Scientist: The target is an integration host factor-like helix-two turn-helix domain-containing protein from Peterkaempfera: MTRRNSWETGTSGGAAVHPHIRAELLSEVSTDGVIGLTRVLRAAGRGDQDAAQMPVAALLRALPGMGSLTAHELLRSAHIREDQQVRDLDAYQWGPLLQIMSRLSRAPYGIR

The starting binder is a 64-residue minibinder: PDAEEAYMERLIQELAKVIKKFLRSASGGSKEAVKEYKDLLKDLFEFLKRMFRKARKKKKAAAA

Where do they meet?

Colleague: Two binder helices cover a largely helical site. The first follows the target from Ala91 to Arg106 and reaches Ile35; the second faces Ile35 to Gly45, plus Trp94. All structures and outcomes here are a model's predictions, plausible but not checked by experiment.

Scientist: What does L15K/V18Q do, in the first helix?

Colleague: It is predicted to be very damaging. Leu15 lies against the target's Met101 and Ser102, and Val18 against Ser105 and Arg106. The mutant has no reliable placement, perhaps because polar groups replace hydrophobic ones that bury well.

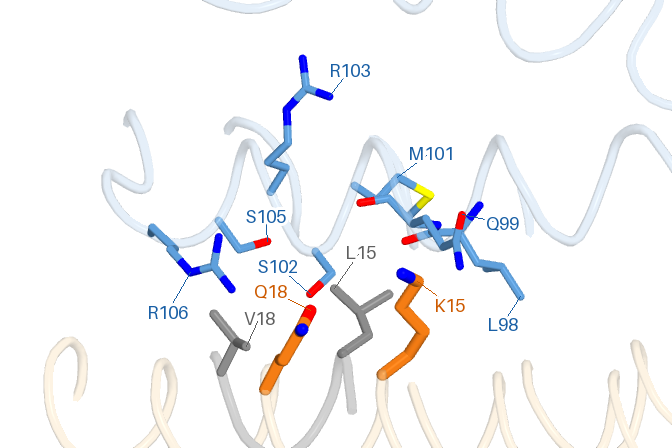
L15K/V18Q overlaid on the baseline pose near target Met101, Ser102 and Arg106, with old side chains gray, new ones orange and target residues blue. Here and below, any dashes link polar atoms that lie close in one sampled model; the text counts only contacts that most of the models share.

Scientist: And I19Y/L48A?

Colleague: A much poorer predicted binder, with no dependable pose. Ile19 meets the target's Ile35 and Ser105, while Leu48 covers Trp94. Tyrosine may crowd the former patch, or alanine leave the latter exposed.

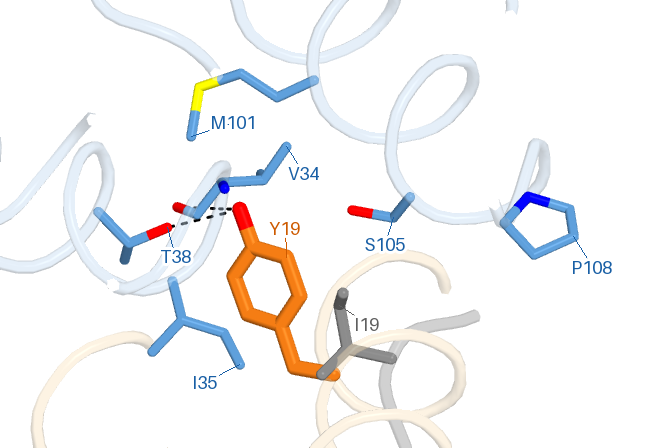
I19Y near target Ile35 and Ser105.

Scientist: How about Y7F/M51F?

Colleague: This too is predicted to be severely damaging, leaving the pose uncertain. Tyr7 only grazes the target's Gly95 and Gln99; Met51 rests on Trp94. A rigid ring may fit worse there than flexible methionine, though the lost tyrosine hydroxyl could also matter.

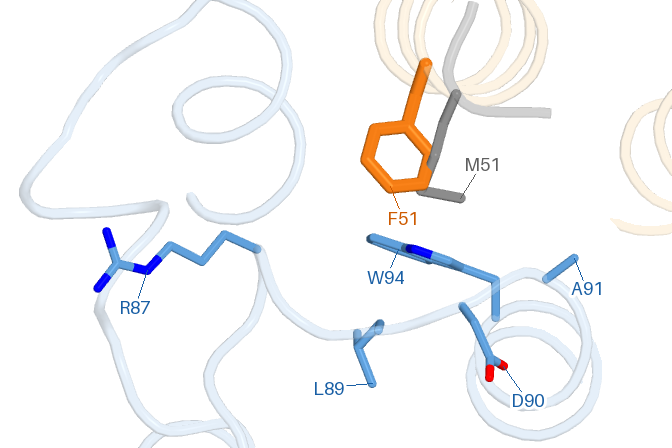
M51F near target Ala91 and Trp94.

Scientist: What about E14D/Y37H?

Colleague: It is a poorer predicted binder. Position 14 skims the target's Ser102 either way. His37 keeps tyrosine's contact with Ile35 and Thr38 but loses the hydrogen bond to Thr38, a possible cause.

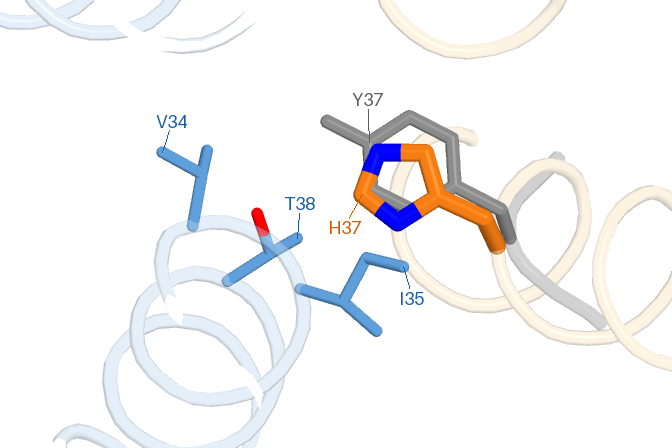
Y37H near target Ile35 and Thr38.

Scientist: And I19F/F22L?

Colleague: The pair is predicted to be tolerated, with no real gain, so the baseline stays. Phe19 spreads across the target's Val34, Ile35 and Thr38, while Leu22 loosens the contact with Ile111. Binder Tyr37 loses Thr38, so gains and losses may cancel.

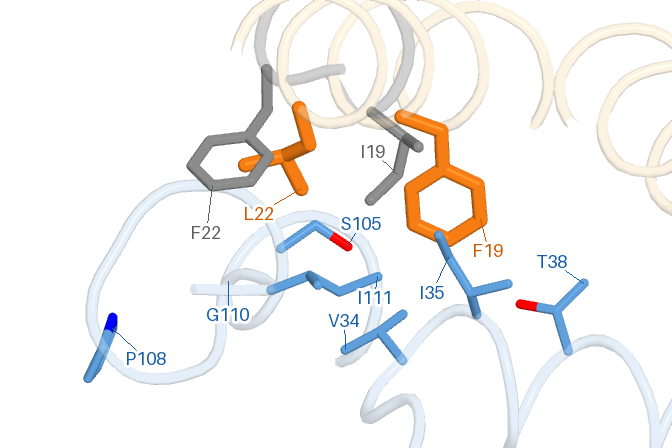
I19F/F22L near target Val34, Ile35, Thr38 and Ile111.

Scientist: What happens with E36T/Y37M, in the second helix?

Colleague: It is a far poorer predicted binder, without a settled pose. Threonine cannot make Glu36's salt bridge to the target's Arg39, and methionine lacks Tyr37's ring and hydroxyl for Thr38. Either loss could contribute.

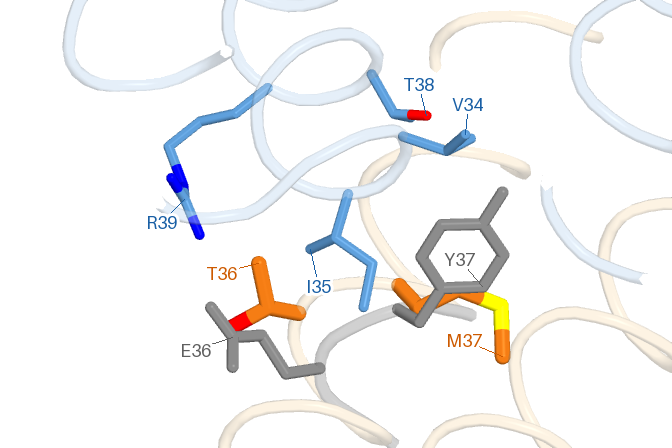
E36T/Y37M near target Thr38 and Arg39.

Scientist: And L15T/E36R?

Colleague: That is predicted to be highly damaging, and no convincing pose emerges. Threonine offers the target's Met101 less hydrophobic surface than leucine, and Arg36 may repel the target's Arg39.

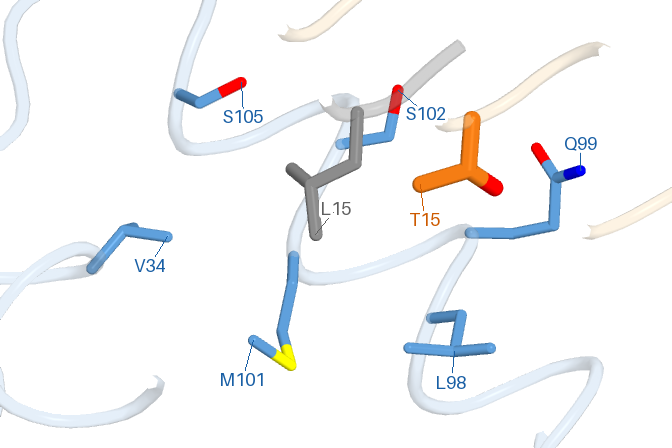
L15T near target Met101 and Ser102.

Scientist: What about E14L/F22H?

Colleague: It is predicted to be tolerated, about level with the baseline, which stays. Leu14 sits more snugly on the target's Ser102, and His22 trades Ile111 for Pro108. Position 22 apparently needn't be phenylalanine.

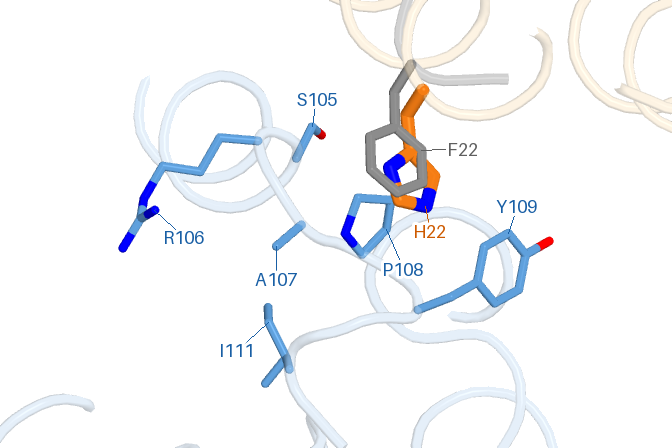
F22H near target Pro108 and Ile111.

Scientist: How does L11A/E14D fare?

Colleague: It is a better predicted binder and becomes the baseline. Ala11 retains the target's Leu98 and Gln99 but releases Gly95, where binder Tyr7 now settles. Asp14 brushes Gln99, Ser102 and Arg106. The helix may seat better, though neither substitution is isolated.

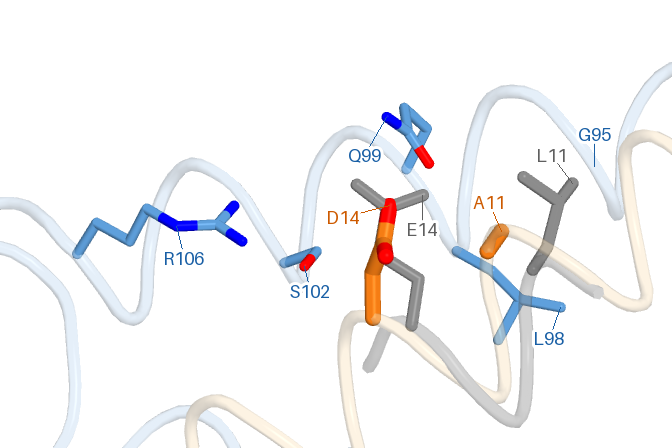
L11A/E14D near target Gly95, Leu98, Gln99 and Ser102.

Scientist: And K17T/S25Q/R56L?

Colleague: The combination is predicted to be damaging. None of the original residues steadily touches the target, nor do Thr17 and Leu56. Gln25 gains a hydrogen bond to the target's Ser102 and contact with Arg106, so the contacts don't explain the decline.

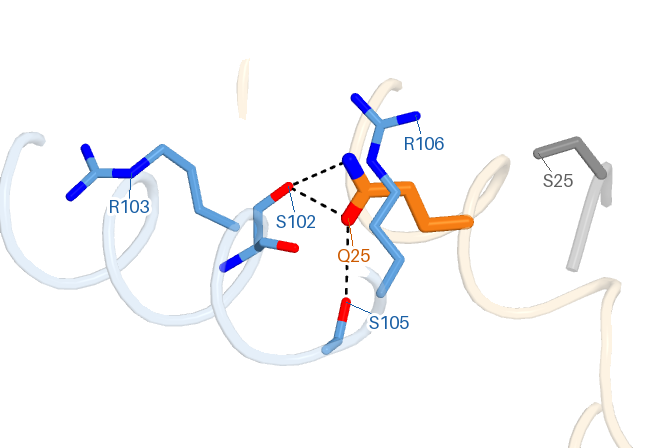
S25Q near target Ser102 and Arg106, with the old binder overlaid on the new pose.

Scientist: What does V18I/D43N do?

Colleague: It gives a much poorer predicted binder, which cannot be placed reliably. Isoleucine adds bulk beside the target's Ser105 and Arg106. Neutral asparagine cannot keep Asp43's salt bridge with the target's Arg42, a plausible cost.

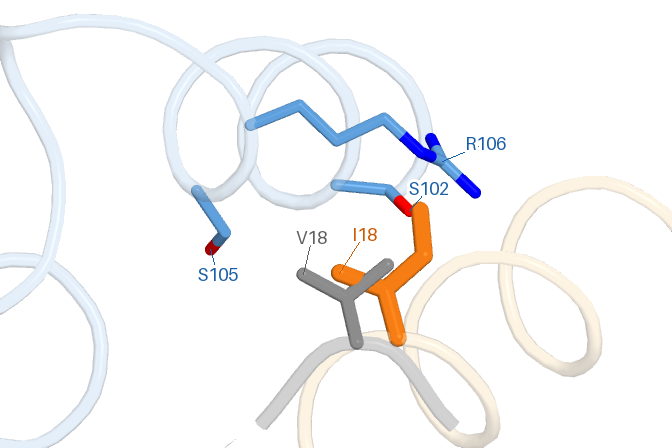
V18I overlaid on the baseline pose near target Ser105 and Arg106.

Scientist: And F22N/F47I?

Colleague: This is predicted to be advantageous, and it is the new baseline. Phe22 by now only skims the target's Arg112, whereas Asn22's amide hydrogen-bonds to the backbone of Ser105. Ile47 keeps phenylalanine's contact with the target's Gly45 and adds Arg46. Either could help.

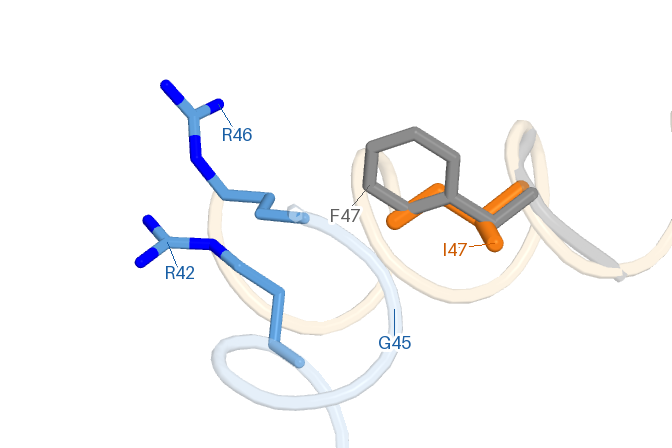
F47I near target Gly45 and Arg46.

Scientist: What about K17T/K21N?

Colleague: A poorer predicted binder. Neither position holds a steady target contact before or after. Threonine and asparagine favor helices less than lysine does, which might weaken the first helix.

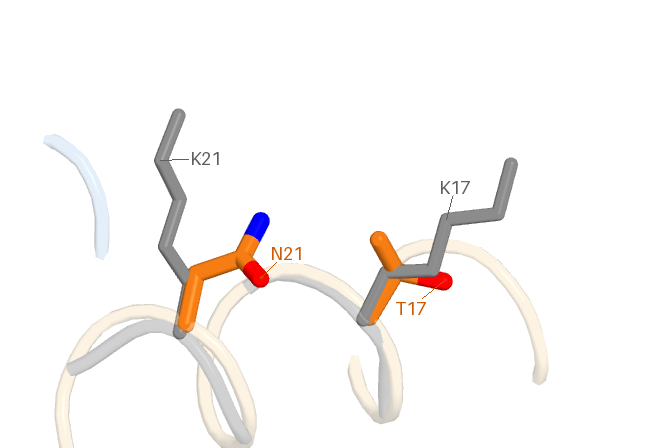
K17T/K21N, with no target residue close enough to draw.

Scientist: And N22Q/Y37I/K59Q?

Colleague: It is predicted to be strongly damaging. Gln22 preserves the bond to the target's Ser105 backbone, and position 59 stays clear of the interface. Ile37 keeps Ile35 but loses Thr38 entirely, as does binder Leu41, making that patch the likeliest cause.

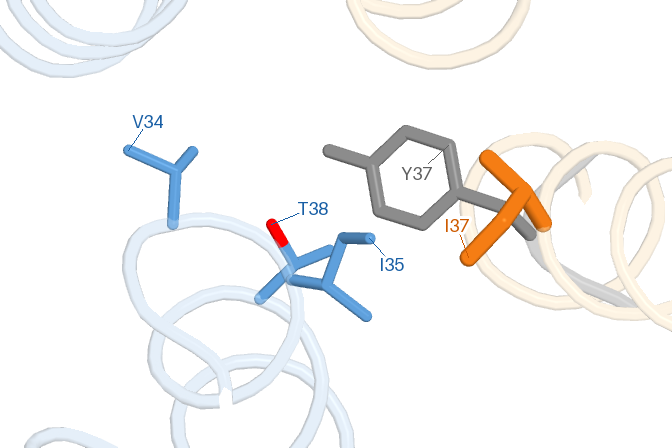
Y37I near target Ile35 and Thr38.

Scientist: How about L15N/V18W/M51W?

Colleague: That mutant is a poorer predicted binder. The pose shifts: Asn15 leaves the target's Met101 and hydrogen-bonds to Ser102 and the Leu98 backbone, Trp18 swaps Ser105 for Ser102, and Trp51 turns from Trp94 to Arg87. Binder Glu4 also nears the target's like-charged Asp90. The new bonds apparently don't compensate.

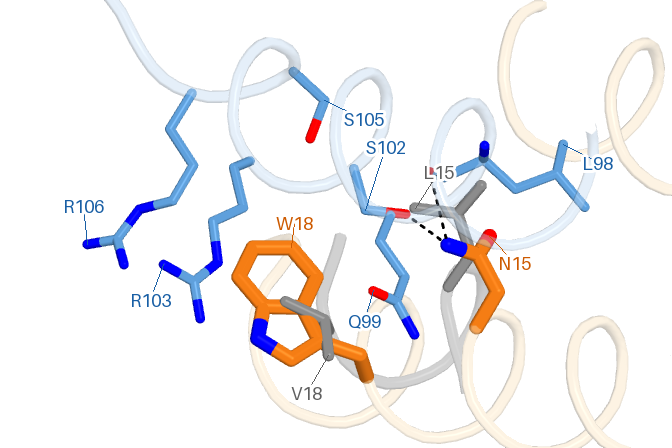
L15N/V18W near target Leu98, Ser102 and Arg106, with the old binder overlaid on the new pose.

Scientist: And I12L/L15F?

Colleague: The pair is predicted to be damaging. Leu12 still meets the target's Leu98, and Phe15 keeps Met101 and Ser102 while reaching Val34. But binder Tyr37 and Leu41 lose the target's Thr38, so the larger ring may displace the second helix.

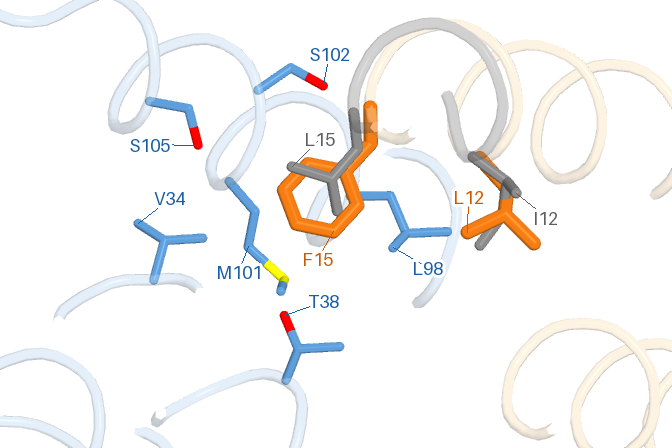
I12L/L15F near target Val34, Thr38, Leu98 and Met101.

Scientist: What does E4M/A11K/F52H do?

Colleague: It makes a better predicted binder, adopted as the baseline. Met4 adds the target's Ala91 to glutamate's contact with Tyr92. Lys11 lies along Leu98, which alanine also touches, and hydrogen-bonds to Gln99, suiting a long chain with a polar tip. His52 keeps phenylalanine's contact with Ala91. The credit can't be divided.

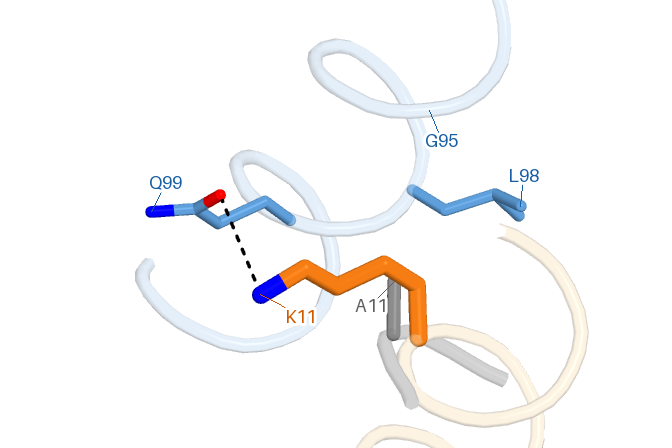
A11K near target Leu98 and Gln99.

Scientist: And V18I/L40I?

Colleague: This is predicted to be damaging. Ile18 adds the target's Ser102 to valine's contacts, and Ile40 meets Thr38, Arg39 and Arg42 just as leucine does. Those contacts offer no clear explanation.

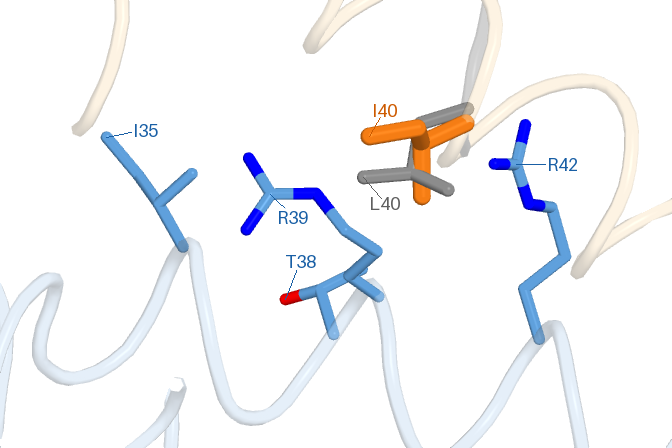
L40I near target Thr38, Arg39 and Arg42.

Scientist: Which design comes out best?

Colleague: The one carrying E4M/L11K/E14D/F22N/F47I/F52H, a far better predicted binder than the start: PDAMEAYMERKIQDLAKVIKKNLRSASGGSKEAVKEYKDLLKDLFEILKRMHRKARKKKKAAAA

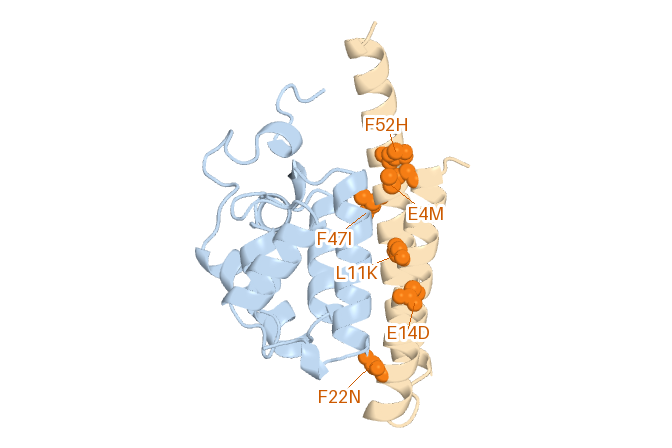
The final complex, with the target pale blue, the binder pale orange and side chains differing from the start as orange spheres.

Scientist: So what does this target want?

Colleague: The predictions favor a hydrophobic center with moderately sized side chains: binder Ile12 on the target's Leu98, Leu15 on Met101, Val18 by Ser105 and Arg106, Ile19 and Leu23 on Ile35, and Leu44 and Leu48 on Trp94. Around it, they favor binder Met4 over Ala91 and Tyr92, Leu40 along Arg39, and Ile47 against Gly45. The preferred polar partners are binder Tyr37 for Thr38, Asp43 for Arg42, Lys11 for Gln99 and Asn22 for the Ser105 backbone.

They disfavor polar or bulkier residues at binder positions 15 and 18, large rings at 51, replacing Tyr37, neutralizing Asp43, and weak helix formers at 17. Because every mutant combines substitutions, these preferences are inferences, and extra contacts alone don't ensure a better predicted binder.